Designing a minibinder against a bacterial HIRAN domain-containing protein

Our target is a HIRAN domain-containing protein from bacteria.

The target sequence: MRYIEHIVEPDRLLLSWQPPDGAERMRLFVAELLKNGDDADLVYLTQSDDYTLARERGFREYPGFSAAKERHDNVLPGFLKRLPPRTRRDFGVYLNAIRIRPETAISDFALLGYSGAKLPWDDFTIIHPFTSAQPPFELLVKVQGCRYLGDALQYEHLSVGMAAAFEEEPDNEKDPDAVRIMIAGRKIGYVPRGLATQVRQWTRNGFGMDATLERINGSKEAPSLFLFLAVKSLAG

The starting binder: DEDEFDDNNINDQIEFLDISIMLYFLMPDELSSLSEDELEELFKKYYKLYKRIAKKHPGYSQKQIFKILMKKVKERIAKR

Structure prediction before any mutation:
């Protein structure tokens, strides 16, 4: 089991929304959370293509923060309800599930990003964009689109610790910016949309990218796969 | 039976944490007065209810099962 050793403190996080239609859908960025002292402010991305598309697909607002008002101040307490209380006896289990040691000092704002703060009853996830991160650092990467591979995934042949590689897919008609994930010479899925740009930039900047299969959950019919990605400076 | 909580099963731990977050969201004042042992008993109770609902609805997503569970919790709160 690998652990995140270098917490990157975010200055902003992305609020991602997924349409509720049951099939895996592209996640759409509807707002930013901007760090402001010990709190955060929410700003809806009303001028973005993602926001426009989300509205067309049924997005209304994050509960408690009306979309009629573009900016909401001091929203961090509302978002912390998505996390277990730090005083819980099992808080260390929560941190271990996201590969953070219980003794690691991590801010509430960063924790929202590292955990994704996903709840099973709603359609929101919080994304740490790693926009200004400098090596060394580590993150978990959820593999996207693996369920659509069927038998080609060879789910029963996957093992924790297998090396993964990233490949740009410029001939992808749906998304020429897509980055595919390769294990043992075969595609197992894609880097999440919110991270693909950064993975391309880290590769092009000459950073070392050590990715391994870290967690194999779900089933052959509904796989849930996570990579552990360590990003290092190769330049000495 | 198969609805017993297993401390060593990562899926059981994740689902149990999700139950605890749901209950803190729905009944924060009630939970604030409970000891850790009382909280664990309460969370195990609702974890078992979650598993029974999942068994009744084998084609349902986790989201659908949680929405049923949350409705039942809200109904129990309204009766008190």
């Amino acid at each position: 089991m690998r652990y995140i050793e270098h917490i990157v403190e975010p200055d902003r996080l992305l609020l991602s929304w997924q349409p509720p239609d049951g099939a895996e859908r592209m996640r759409l960025f509807v707002a930013e959370l901007l760090k402001n002292g010990d709190d955060a402010d929410l700003v809806y991305l009303t001028q973005s293509d993602d926001y426009t598309l989300a509205r067309e697909r049924g997005f209304r607002e994050y509960p408690g923060f009306s979309a009629a008002k573009e900016r909401h101040d001091n929203v961090l307490p509302g978002f912390l309800k998505r996390l277990p209380p730090r005083t819980r006896r099992d808080f260390g289990v929560y941190l271990n599930a996201i590969r953070i040691r219980p003794e690691t000092a991590i801010s509430d704002f960063a924790l929202l990003g590292y955990s994704g703060a996903k709840l099973p009853w709603d359609d929101f996830t919080i994304i740490h964009p790693f926009t200004s991160a400098q090596p060394p650092f580590e993150l978990l990467v959820k593999v996207q689109g693996c369920r659509y591979l069927g038998d080609a995934l060879q789910y029963e042949h996957l093992s924790v610790g297998m090396a993964a590689a990233f490949e740009e897919e410029p001939d992808n008609e749906k998304d020429p910016d897509a980055v595919r994930i390769m294990i043992a010479g075969r595609k197992i899925g894609y880097v999440p949309r919110g991270l693909a740009t950064q993975v391309r930039q880290w590769t092009r900047n000459g950073f070392g990218m050590d990715a391994t299969l870290e967690r194999i959950n779900g089933s052959k019919e509904a796989p849930s796969l996570f990579l552990f990605l360590a990003v290092k400076s190769l330049a000495g | 039976d198969e609805d017993e909580f297993d401390d060593n099963n990562i899926n059981d731990q994740i689902e149990f944490l999700d139950i605890s977050i749901m209950l803190y969201f729905l009944m924060p004042d009630e939970l604030s007065s409970l000891s850790e042992d009382e909280l664990e008993e309460l969370f195990k109770k609702y974890y078992k209810l979650y598993k029974r609902i999942a068994k009744k609805h084998p084609g349902y997503s986790q989201k659908q099962i949680f929405k049923i569970l949350m409705k039942k919790v809200k109904e129990r709160i309204a009766k008190r």

Every structure and binding outcome we discuss comes from a computer prediction, and none has been measured.

Next to the starting design, the E36Y+E40Q variant is predicted to bind worse. Glu36, on the binder's third helix, forms salt bridges with the target's Arg88 and Arg89 and a backbone hydrogen bond to Arg89. Tyrosine merely rests against Arg89, and Gln40 only grazes the target's Asp90. Removing acids beside these arginines probably costs us, so we keep the starting design as the running best.

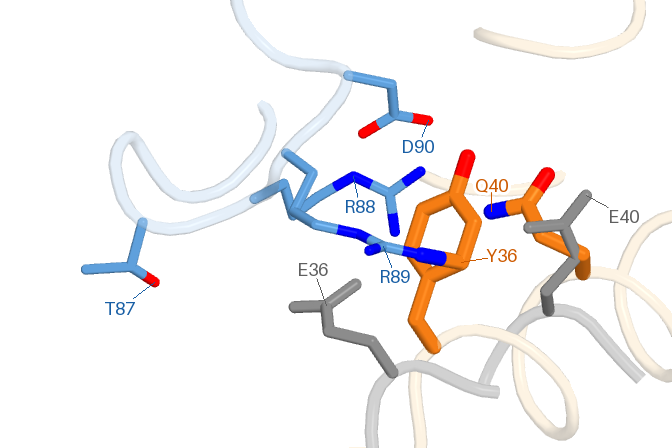
E36Y+E40Q near the target's Arg88, Arg89 and Asp90, with old side chains in gray, new ones in orange and target residues in blue. Here and below, any dashes link polar atoms that lie close in one sampled model; the text counts only contacts that most of the models share.

For L17F+K67Q, the predicted outcome is a gain of affinity. Leu17, on the binder's first helix, touches the target's Asp90 and Tyr94. Phenylalanine also reaches Pro84, Arg88 and Val93, and as the binder resettles, its Ser20 hydrogen-bonds to Arg88. Gln67 gives up only a faint contact with the target's Trp121. The broad ring is the likelier contributor, though we cannot separate the two. Both go forward in our new running best.

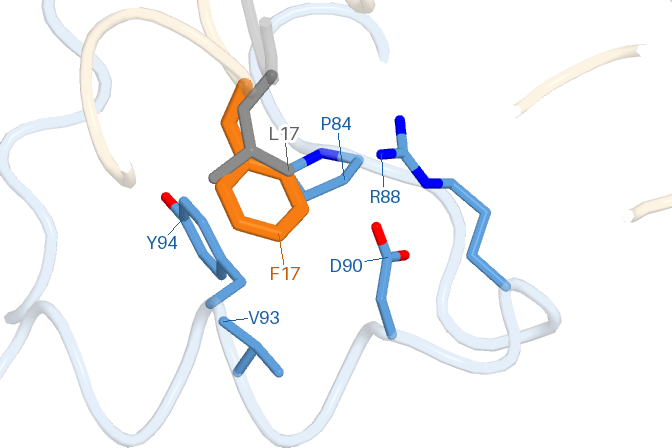
L17F among the target's Pro84, Arg88, Asp90, Val93 and Tyr94.

Once F17L+I21M+E36M+D37G is introduced, the modelled interaction weakens sharply. The binder's Leu17 only skims the target's Val93 and Ala97, and Met21 misses Leu119 and Trp121, which isoleucine reaches. Met36 stays against the target's Arg89, but Gly37 loses the salt bridge there. Packing and charge pairing both suffer, so the blame may be shared.

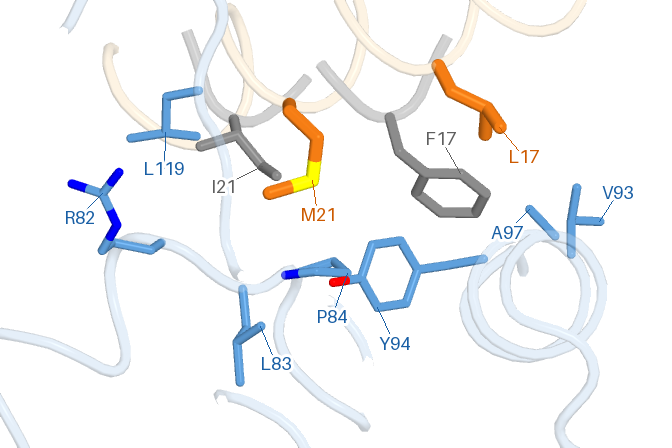
I21M and F17L with the target's Arg82, Leu83, Pro84, Val93, Tyr94 and Leu119.

Introduced into the binder, D18F+I21L lowers the predicted affinity. Phe18 lies against the target's Pro120, just as aspartate does. Leu21 keeps Arg82, Leu83 and Pro84, but it and the binder's Phe25 both lose the target's Leu119 and Trp121. Leucine is the same size as isoleucine, which suggests that the position of the branch matters here.

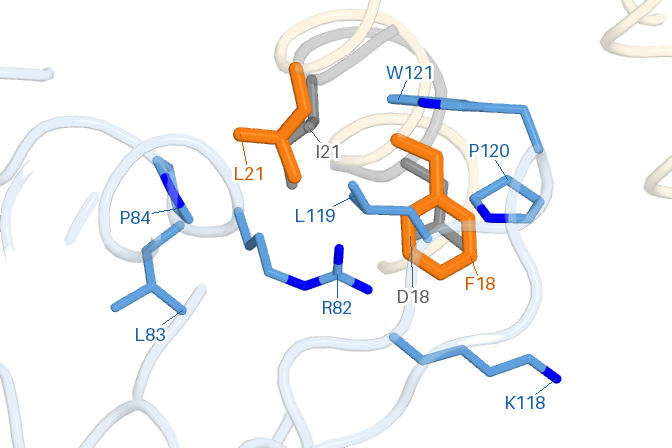
I21L and D18F beside the target's Arg82, Leu83, Pro84, Leu119, Pro120 and Trp121.

Against the running best, I10F+Q13E+F16Y+F17L is expected to bind far worse. All these sit on the binder's first helix. Phe10 loses isoleucine's packing against the target's Met1, Ala97 and Arg215, while Glu13 still meets Val93 and Tyr16 stays peripheral. Leu17 no longer reaches Pro84 or Arg88, and the binder's Ile21 slips off Leu119 and Trp121. The helix seems to sit less snugly overall.

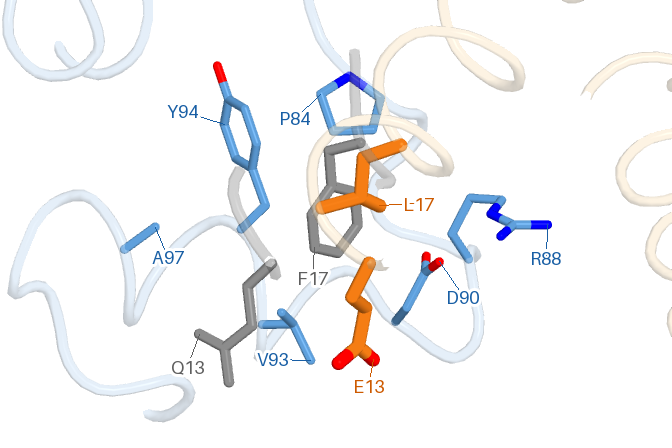
F17L and Q13E near the target's Pro84, Arg88, Asp90, Val93 and Tyr94.

With S20R+E36D, the prediction is a loss of affinity. The binder's Arg20 trades serine's hydrogen bond to the target's Arg88 for a salt bridge with Asp90, and Asp36 pairs with Arg88. That sounds attractive, but the binder moves, and its Phe17 comes away from Pro84 and Arg88, and its Ile21 from Leu119. The new salt bridges apparently fail to repay the lost packing.

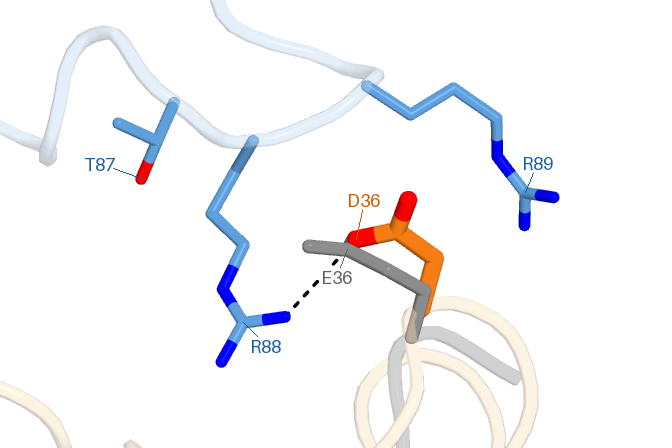
E36D beside the target's Thr87, Arg88 and Arg89.

When we introduce F16A+F17W, the computed interaction weakens. Ala16 removes only glancing contacts. The binder's Trp17 hydrogen-bonds to the target's Asp90 and lies against Val93, Tyr94 and Ala97, but leaves Pro84 and Arg88. The larger ring may fit less well toward the proline side of this patch.

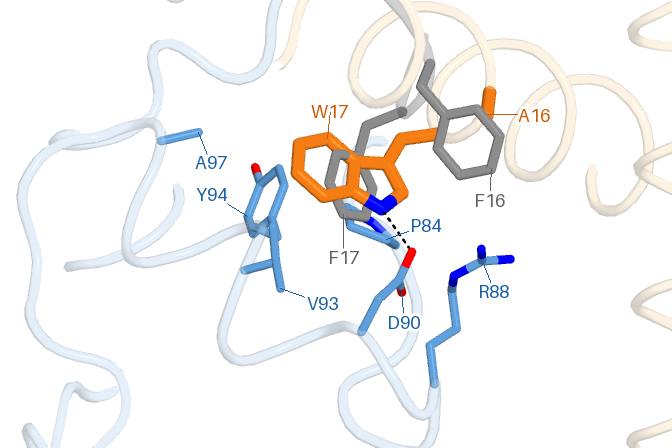
F17W and F16A with the target's Pro84, Arg88, Asp90, Val93, Tyr94 and Ala97.

The replacements F16Y+F17W+D18S+Y24F also reduce the predicted affinity. The binder's Trp17 makes the same exchange of contacts, while Tyr16 and Ser18 touch what their predecessors touch. Phe24 keeps the target's Pro85 but loses Arg88, and the binder's Phe25 leaves Leu119 and Trp121. Tryptophan's recurrence makes it a suspect, although we never see it alone.

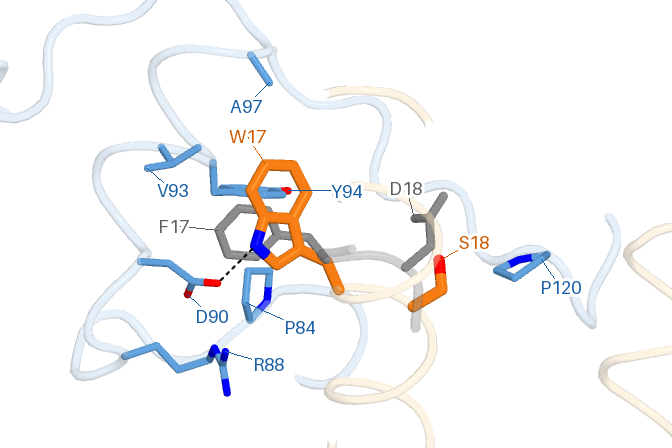
F17W and D18S near the target's Pro84, Asp90, Val93, Tyr94 and Pro120.

Next to the running best, the E40P+M70F variant is predicted to bind much worse. Phe70, on the binder's fourth helix, meets the target's Trp121 as methionine does. Pro40 loses the salt bridge to Arg89, and the binder's Phe17 pulls away from Pro84, Arg88 and Asp90. Proline lacks the backbone amide hydrogen that a helix uses, so a disturbed third helix is a plausible cause.

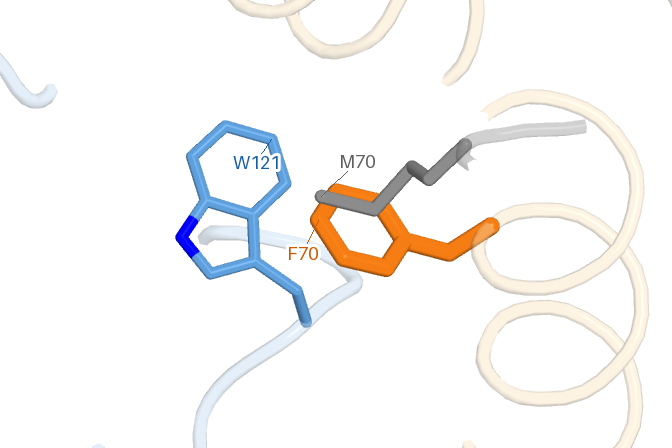
M70F against the target's Trp121.

For N11D+E40A, we get essentially no change in predicted affinity. The binder's Asp11 adds a hydrogen bond to the target's Asn217, which asparagine already touches, and Ala40 gives up the salt bridge to Arg89. Either the effects cancel or both are small. The running best stays as it is.

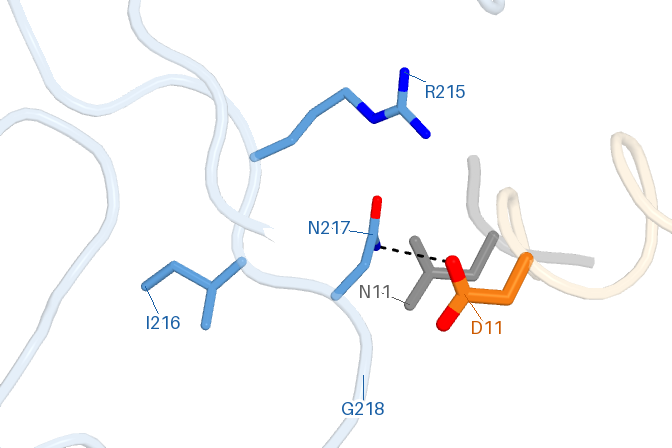
N11D beside the target's Arg215, Ile216, Asn217 and Gly218.

Once F17T+Q62F is in place, the modelled interaction becomes much weaker. Phe62, on the binder's fourth helix, simply takes over glutamine's contact with the target's Pro120. The small Thr17 keeps Pro84 and Tyr94 but loses Arg88, Asp90 and Val93. The binder's Ser20 and Tyr24 also let go of Arg88, so the damage seems to spread along the first helix.

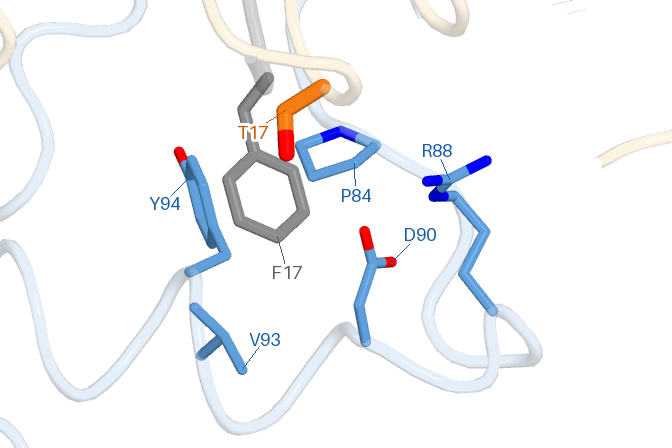
F17T among the target's Pro84, Arg88, Asp90, Val93 and Tyr94.

Introduced together, F25I+L39Q+E40D+F66W improve the predicted affinity. Where the binder's Leu39 makes no lasting contact, glutamine hydrogen-bonds to the target's Arg88. Asp40 pairs with both Arg88 and Arg89, despite lying near the like-charged Asp90. The binder's Glu36 gains a salt bridge to Arg88 and a hydrogen bond to the backbone of Arg89, while Phe17 and Ser20 release Arg88.

Elsewhere, the binder's Ile25 retains only the target's Lys81, losing Leu119 and Trp121, and Trp66 covers Pro120 and Trp121 as phenylalanine does. The polar network around the arginines is an appealing explanation, but no single replacement can claim the credit. We carry the whole set forward as the running best.

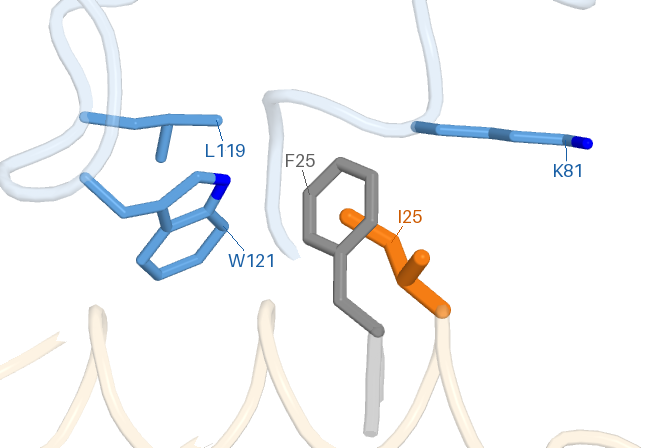
F25I near the target's Lys81, Leu119 and Trp121.

Compared with this running best, D18N+S32A is expected to bind about equally well. The binder's Asn18 touches the target's Pro120 just as aspartate does, so the charge seems unimportant. Position 32, on the binder's second helix, stays clear of the target with either side chain. We keep neither replacement.

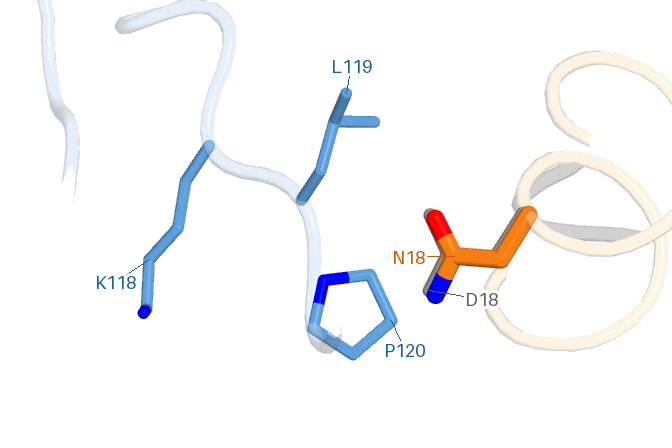
D18N beside the target's Lys118, Leu119 and Pro120.

For F17I+F43Y, the predicted outcome is a loss of affinity. The binder's Ile17 holds the target's Pro84 and Tyr94 but drops Asp90 and Val93. Tyr43, on the third helix, presses more firmly against Arg88 than phenylalanine does, while the binder's Glu36 loses its bonds to Arg88 and Arg89. Either loss could account for the result.

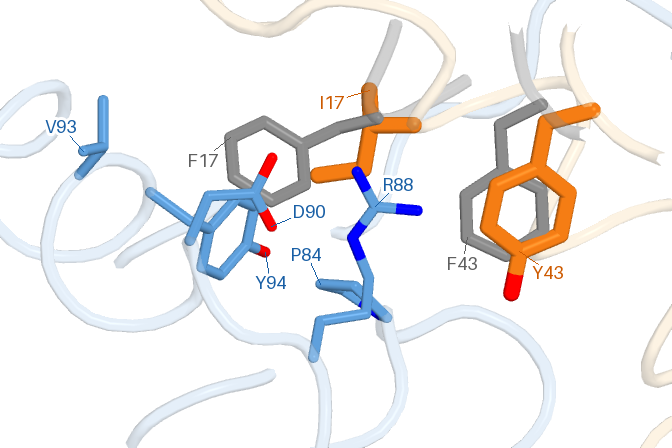
F17I and F43Y with the target's Pro84, Arg88, Asp90, Val93 and Tyr94.

Once E36Q+M70L is introduced, the computed interaction persists much as before. The binder's Gln36 gives up the salt bridge to the target's Arg88, but still lies along both arginines and hydrogen-bonds to the backbone of Thr87 and Arg89. Those bonds may stand in for the charge. Leu70 maintains the contact with Trp121, although the binder's Ile21 loses its own. The running best stands.

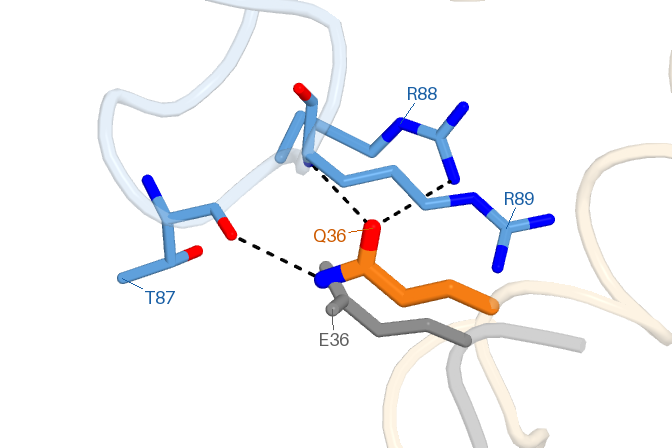
E36Q beside the target's Thr87, Arg88 and Arg89.

Introduced into the binder, I14L+F43H+Q62Y+M70R severely compromises the predicted affinity. Position 14 remains marginal, and Tyr62 and Arg70 still meet the target's Pro120 and Trp121, respectively. The binder's His43 and Ser20 gain hydrogen bonds to Arg88, but Glu36 again loses its hold on Arg88 and Arg89. A polar group at 43 may compete with that network, though the contacts do not fully explain so large a drop.

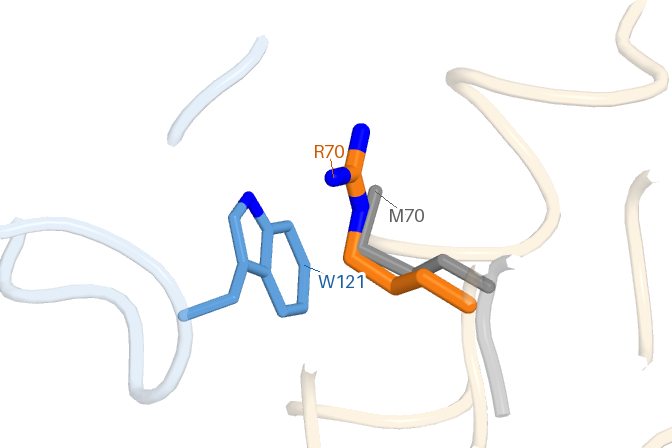
M70R against the target's Trp121.

Next to the running best, the I10M+F16W+F17R+Y24F variant is predicted to bind about as well. The binder's Arg17 keeps only the target's Tyr94, losing Pro84, Asp90 and Val93. Met10 settles more firmly against Arg215 and Asn217, Trp16 only brushes Asp90, and Phe24 preserves tyrosine's contacts with Pro85 and Arg88. Methionine may compensate, but the contacts leave this tolerance largely unexplained. We adopt none of these replacements.

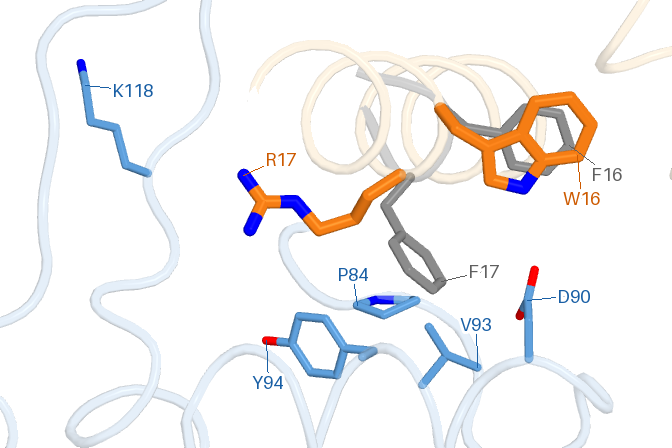
F17R and F16W near the target's Pro84, Asp90, Val93, Tyr94 and Lys118.

With S32A+E36Q, the prediction is little or no change in affinity. The binder's Ala32 is away from the interface, and Gln36 again replaces the salt bridge to the target's Arg88 with an added backbone hydrogen bond at Thr87. Glutamine therefore looks like a fair substitute in this setting, and the running best is unchanged.

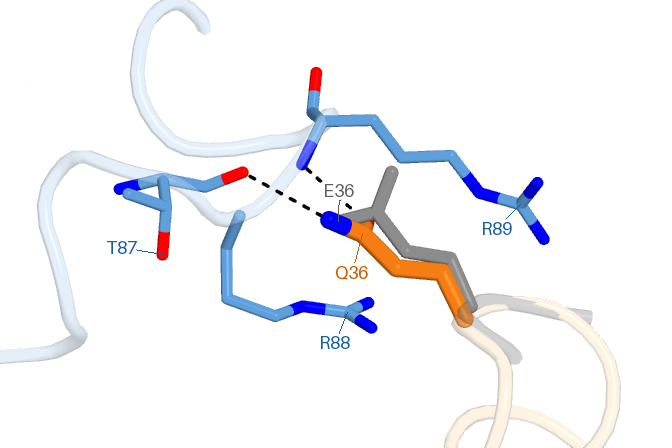
E36Q with the target's Thr87, Arg88 and Arg89.

Our best design overall carries L17F+F25I+L39Q+E40D+F66W+K67Q. It is predicted to bind far better than the starting design, with a confidently modelled interface.

Its sequence: DEDEFDDNNINDQIEFFDISIMLYILMPDELSSLSEDEQDELFKKYYKLYKRIAKKHPGYSQKQIWQILMKKVKERIAKR

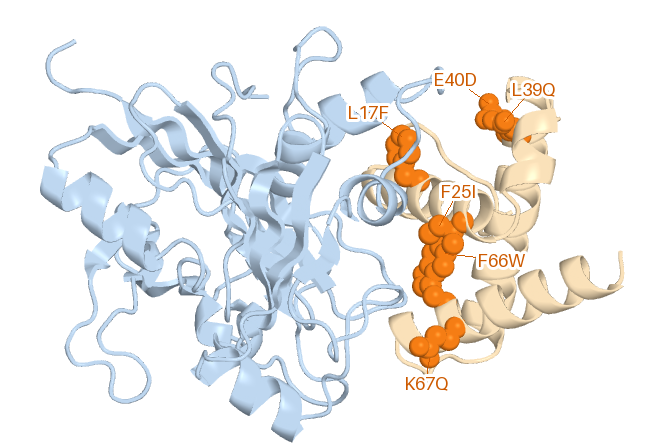
The final complex, with the target in pale blue, the binder in pale orange and side chains that differ from the start as orange spheres.

So what does this target want? On the binder's first helix, the predictions favor phenylalanine at 17, spread across the target's Pro84, Asp90, Val93 and Tyr94. Variants with leucine, isoleucine, threonine or tryptophan there all fall behind, and only the one with arginine holds level, each alongside other replacements. They also favor isoleucine at 21, over leucine or methionine, spanning the target's Arg82 to Pro84 and Leu119 and Trp121. An aromatic residue at binder position 24 covers Pro85 and Arg88.

Facing the target's Arg88 and Arg89, the predictions favor acids and amides on the third helix: glutamate or glutamine at 36, aspartate at 37 and 40, and glutamine at 39. Around the target's Pro120 and Trp121, the best design offers nonpolar side chains, with Met22, Trp66 and Met70, where leucine also seems acceptable, while its Lys63 pairs with the target's Asp123.

The predictions argue against proline in the third helix, nonpolar or aromatic residues at 36, and tyrosine or histidine at 43, although each comes with other replacements. More generally, they disfavor adding a salt bridge or hydrogen bond when it displaces the first helix's packing or the network around the target's arginines.